Engineer: The target is a dodecin domain-containing protein from Gammaproteobacteria.

Target sequence: MMSVSSVSNVSAASPVSFQDALQKGYARASQTLRGIETIEIVAERANVEAGEVKEYVVDLKIVFTLEK

Starting minibinder: SVRELAKKVLGKVEDMIKETKALIKTANKGDKAFLTFFLKLFQDRRKELKGELSGKIPMDELAVKAALKSAESGKKFNEKLKASQ

Folding the sequences together gives this model.
Amino acid sequence: MMSVSSVSNVSAASPVSFQDALQKGYARASQTLRGIETIEIVAERANVEAGEVKEYVVDLKIVFTLEK
Amino acid sequence: SVRELAKKVLGKVEDMIKETKALIKTANKGDKAFLTFFLKLFQDRRKELKGELSGKIPMDELAVKAALKSAESGKKFNEKLKASQ
Repeated sequence: MMSVSSVSNVSAASPVSFQDALQKGYARASQTLRGIETIEIVAERANVEAGEVKEYVVDLKIVFTLEK
Repeated sequence: SVRELAKKVLGKVEDMIKETKALIKTANKGDKAFLTFFLKLFQDRRKELKGELSGKIPMDELAVKAALKSAESGKKFNEKLKASQ
């Protein structure tokens, strides 16, 4: 049996917080990917409009194992 | 003041670090991986808040408010995770 790890890059946004954005990104990835082993936060940014944060964005690199 | 808010938020972030570490101990492999990065965000917020309060970095109201929102979101998430056990 041979295990193969693959990478998916996901951007998740939230008007609430960076933590909520991360949570949403993981939830979405969990719906389509099995065998998630690691998550890397590649970048954090906030989109600002009129002096207020409009959304919090995290860019994620997700490593998962392909099952056969 | 922003400084007073930062002190309150630091306390909340410290509590979230403790709670999230406890959850990691009992989490399955996938949730453990997620919770580890969930924890890293709190640890980064703690470092930034301590730097702001000590004067090592400039006080940033948007950053303090973002940390508050992260702590509030983390508390809600951790409560849901505990309830699903």

Analyst: Every structure and binding outcome here is computed, and none is measured.

Engineer: What does F34N+F77I do, in the binder's second and third helices?

Analyst: It is predicted to bind worse than the start. Two aromatic rings give way to a small amide and a branched aliphatic group, but neither design has a reliable placement on the target, so contacts cannot explain the result.

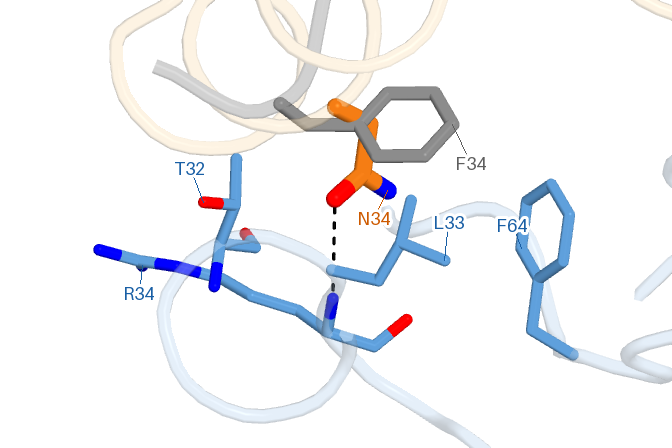
F34N near target T32, L33, R34 and F64, with the old binder overlaid on the new pose, the old side chain gray, the new one orange and target residues blue. In every panel, a dashed line is a polar contact in that particular model; some don't hold up in repeat predictions, and the text doesn't count them.

Engineer: And F34Q+K69Q?

Analyst: The calculation disfavors it too. The binder gives up a ring in helix 2 and a positive charge in helix 3, and its position stays uncertain.

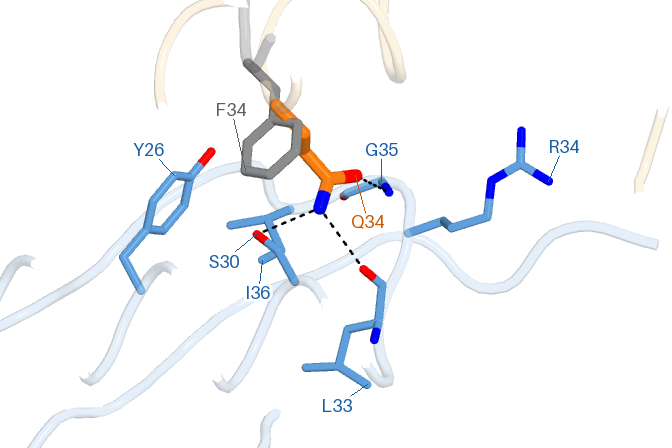
F34Q near target Y26, S30 and L33, with the old binder overlaid on the new pose.

Engineer: What about F34D alone?

Analyst: It is less likely to bind than the start, by the model. That suggests a large nonpolar group suits binder position 34 better than a short acid, though there is no dependable pose to show why.

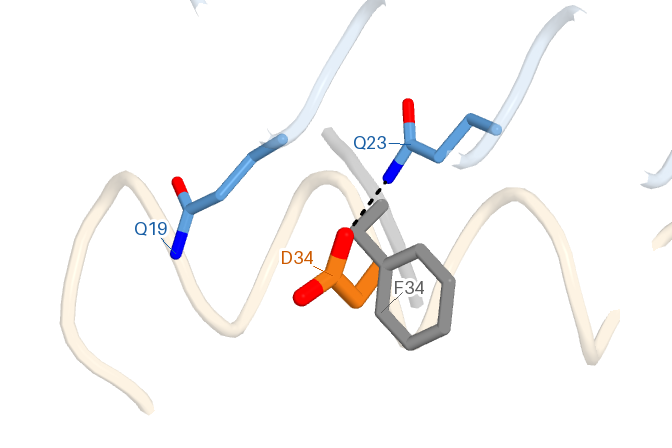
F34D near target Q19 and Q23, with the old binder overlaid on the new pose.

Engineer: How does F34Y+S70Y fare?

Analyst: It is predicted to bind more weakly. Binder position 34 stays aromatic and gains a hydroxyl, while position 70 in helix 3 becomes much bulkier. The docking is unresolved, and either mutation could be responsible.

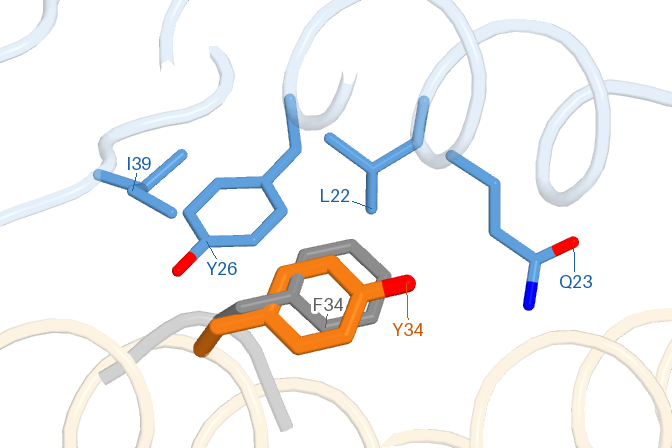
F34Y beside target L22, Q23, Y26 and I39.

Engineer: And L41H+F77S?

Analyst: That pair is disfavored by the calculation, so the start remains the working design. Helices 2 and 3 each trade a hydrophobic side chain for a more polar one, again with no trustworthy contacts to interpret.

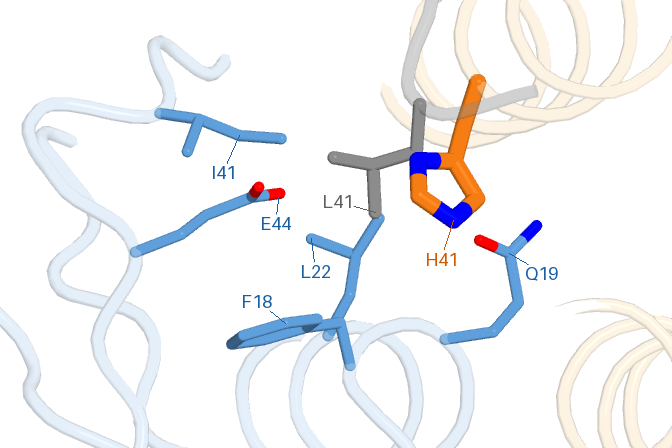
L41H beside target F18, Q19, L22, I41 and E44.

Engineer: What happens with A33V+F38Q, both in helix 2?

Analyst: This variant is predicted to bind far better and becomes the working design. The previously unsettled binder now takes a defined position. Its V33 rests against target Y26 and I39, and its Q38 hydrogen-bonds to target Q19. Valine plausibly supplies more nonpolar surface, while glutamine offers a polar partner that phenylalanine cannot. Because they arrive together, neither gets sole credit.

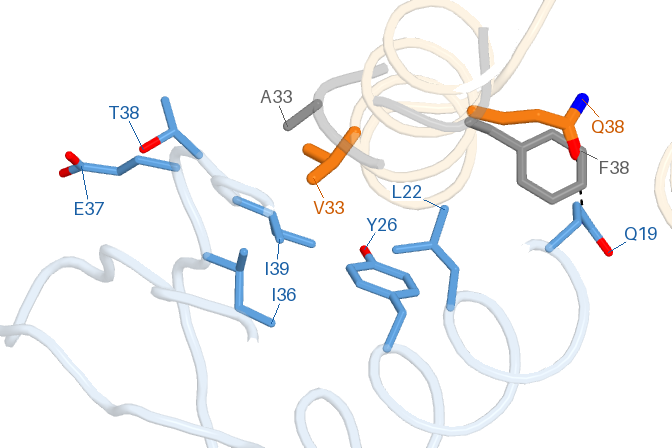
A33V+F38Q with target Q19, L22, Y26 and I39.

Engineer: From there, what does F34V+Q38M do?

Analyst: Predicted binding gets worse. Binder F34 spans L22, Q23 and Y26 on the target's helix, whereas valine reaches only Y26. Binder M38 touches target Q19 and L22 and has a backbone hydrogen bond with Q19, but lacks glutamine's amide. Binder L41 and F42 gain contacts, while S70 loses its bond to target Q19. Either the smaller side chain or the missing amide could account for the decline.

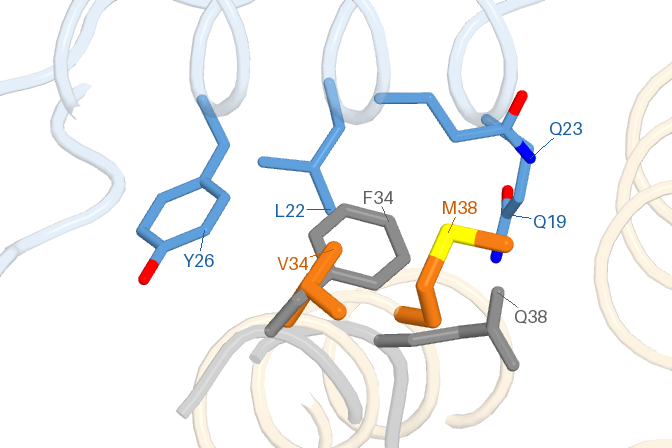
F34V+Q38M with target Q19, L22, Q23 and Y26.

Engineer: And F34D+A66Q?

Analyst: The model makes it far less likely to bind, and it no longer docks convincingly. In the working design, F34 covers the target's helix and A66 sits against target F18 and Y56. A charge at one site and a larger polar group at the other could each disrupt that packing.

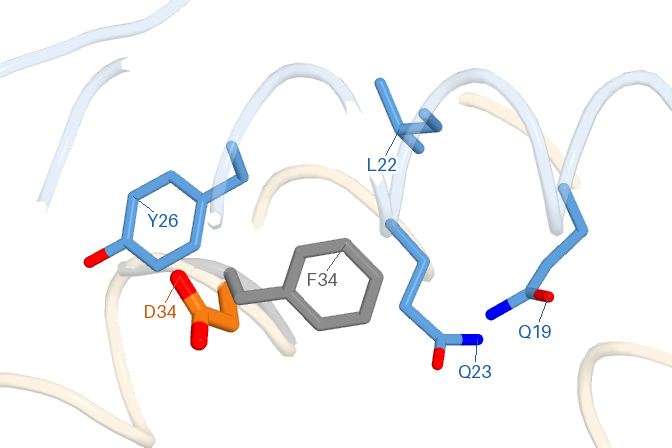
F34D near target Q19, L22, Q23 and Y26, with the variant overlaid on the earlier design's pose.

Engineer: What about S70E?

Analyst: It is predicted to bind more weakly. Binder S70 hydrogen-bonds to the backbone of target F18 and Q19, at the start of the target's helix. Glutamate loses those bonds, leans on Q19 and brings its negative charge near target E44. Both the lost bonds and repulsion probably count against it.

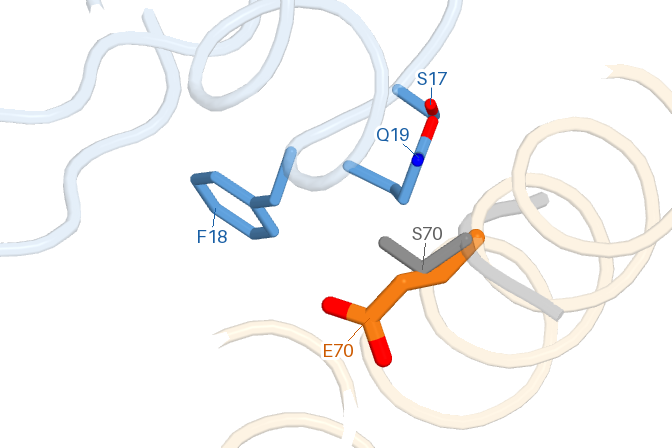
S70E beside target S17, F18 and Q19.

Engineer: How about Q38N+L62I?

Analyst: Predicted binding is about the same, so neither mutation is kept. The shorter N38 still meets target Q19, now through packing and a backbone hydrogen bond. At binder position 62, both isomers only graze target V48, G51 and V53. Elsewhere, binder L41 and F42 gain contacts as G30, A66 and S70 lose some, which may balance out.

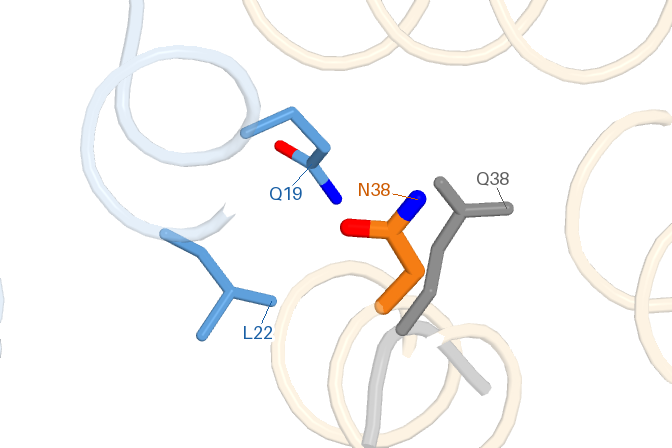
Q38N beside target Q19 and L22.

Engineer: What does S70D do?

Analyst: The calculation favors it, and it joins the working design. Binder D70 keeps the bonds to the backbone of target F18 and Q19 and also packs against Q19. Binder S73 gains a hydrogen bond to target Q19, although A66 and K69 lose some packing. A carboxylate suits the exposed backbone NH groups at the start of a helix. Since glutamate is disfavored here, short reach seems to matter as well as charge.

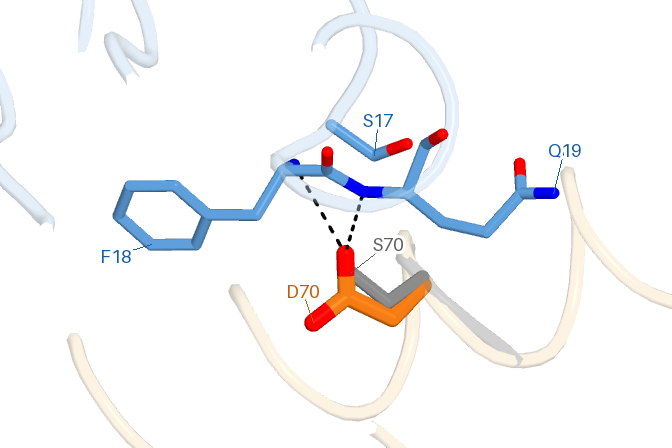
S70D beside target S17, F18 and Q19.

Engineer: And K69Q next door?

Analyst: It leaves predicted binding essentially unchanged, and K69 stays. The lysine lies against target Y56, while glutamine touches target S17 instead. The positive charge appears dispensable in this design.

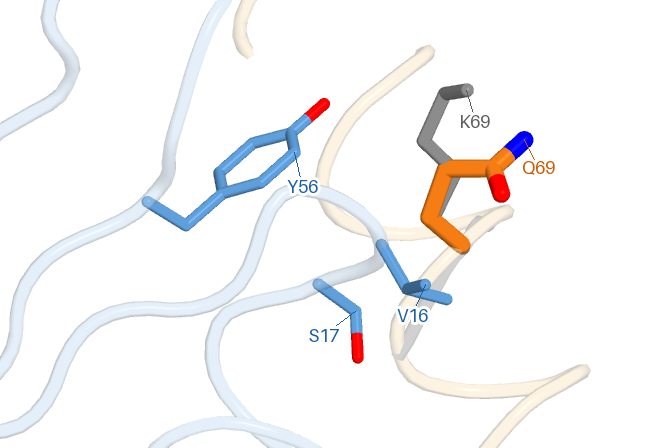
K69Q with target V16, S17 and Y56.

Engineer: What about F42E in helix 2?

Analyst: The calculation has no real preference, so F42 is retained. Neither side chain holds a lasting contact with the target, which probably explains why such a large chemical change matters so little.

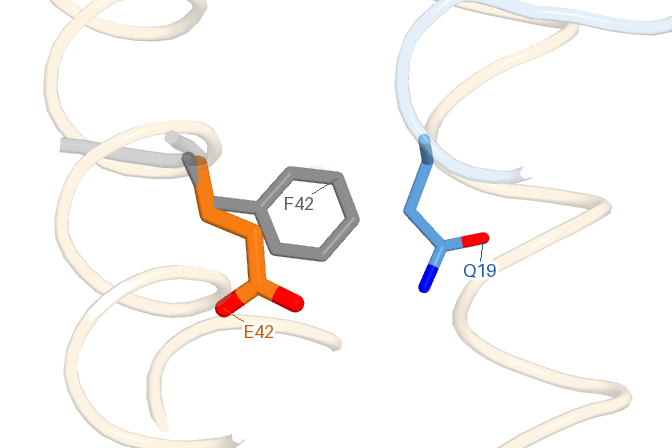
F42E with target Q19.

Engineer: And R45E?

Analyst: This variant is predicted to bind worse. Binder R45 forms a salt bridge with E44 on a target strand, and glutamate finds no stable partner. Losing that charge pair is the likely cost, despite added packing by binder Q38 and D70.

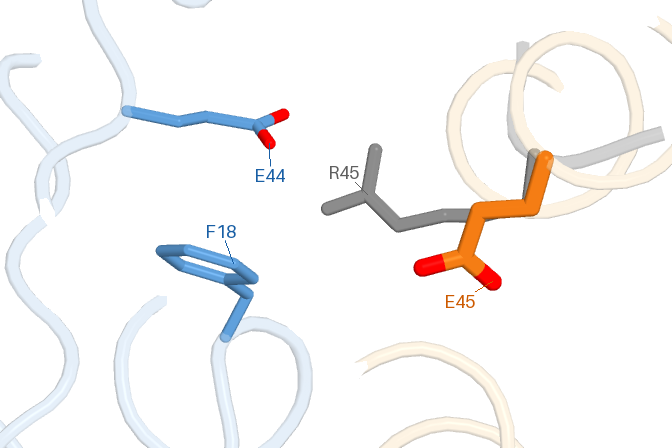
R45E with target F18 and E44.

Engineer: How does F34D alone fare in the working design?

Analyst: It is predicted to bind far more weakly. Aspartate still touches target Y26 but gives up the ring's contacts with L22 and Q23. Binder G30 also loses its backbone hydrogen bond to target Y26, and binder F37 loses target E40 and I41. The ring apparently both covers this patch and helps seat its neighbors.

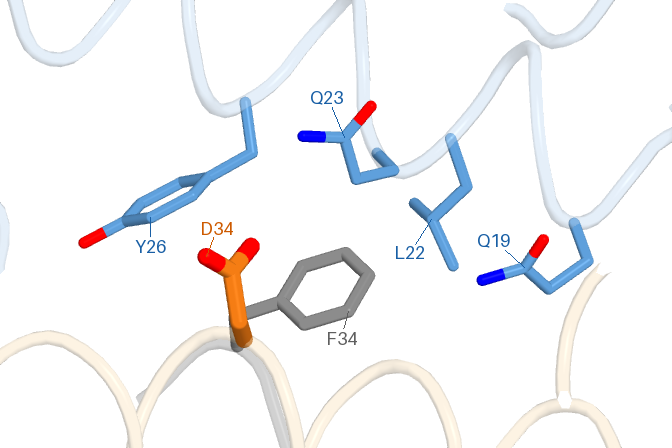
F34D beside target Q19, L22, Q23 and Y26.

Engineer: What does F37L do?

Analyst: It is predicted to bind far more tightly and is carried forward. Binder F37, in helix 2, touches target L22, I39, E40, I41 and L60, while leucine keeps only L22, I39 and I41. However, binder L41 now packs against target F18, L22 and I41, even as binder S73 loses its bond to target Q19. The smaller side chain may let helix 2 settle more snugly between the target's helix and strand.

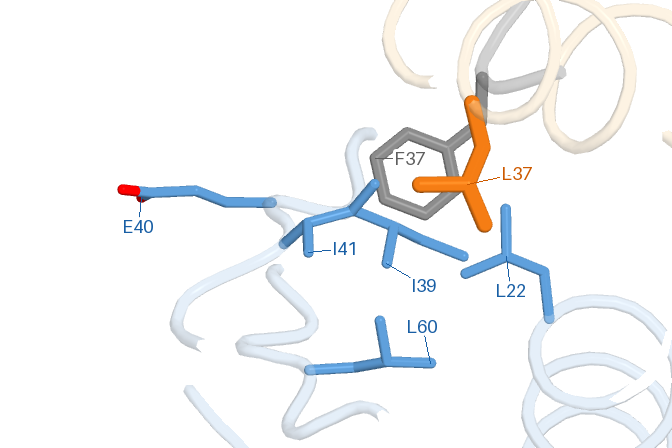
F37L among target L22, I39, E40, I41 and L60.

Engineer: Which design comes out best overall?

Analyst: The one carrying A33V+F37L+F38Q+S70D. It is predicted to bind far better than the start, with a confidently modelled interface.

Its sequence: SVRELAKKVLGKVEDMIKETKALIKTANKGDKVFLTLQLKLFQDRRKELKGELSGKIPMDELAVKAALKDAESGKKFNEKLKASQ

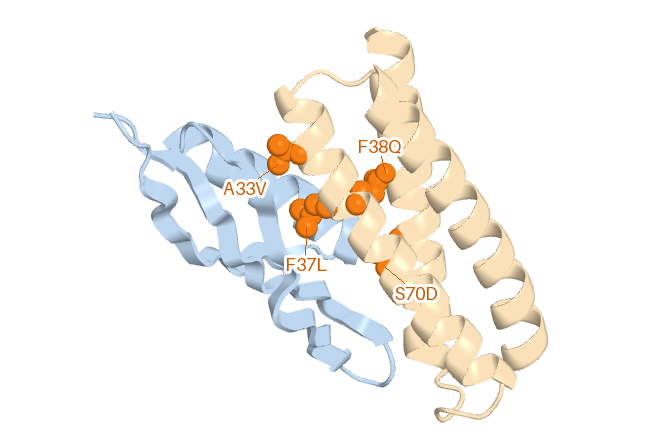
The whole final complex, with the target pale blue, the binder pale orange and side chains that differ from the start as orange spheres.

Engineer: So what does this target want from a binder?

Analyst: The predictions favor a nonpolar face on binder helix 2, made of V33, F34, L37 and L41, against target F18, L22, Y26, I39 and I41. Size matters at each site, with phenylalanine preferred at binder position 34 and leucine at 37.

Around that face, they favor matched polar groups: an amide at binder position 38 for target Q19, a positive charge at 45 for target E44, and aspartate at 70 for the backbone of target F18 and Q19. The support for introducing V33 and Q38 is shared between them. Binder positions 42, 62 and 69 appear to tolerate the changes tried.

The calculations argue against a short acid at binder position 34, a reversed charge at 45 and the longer glutamate at 70.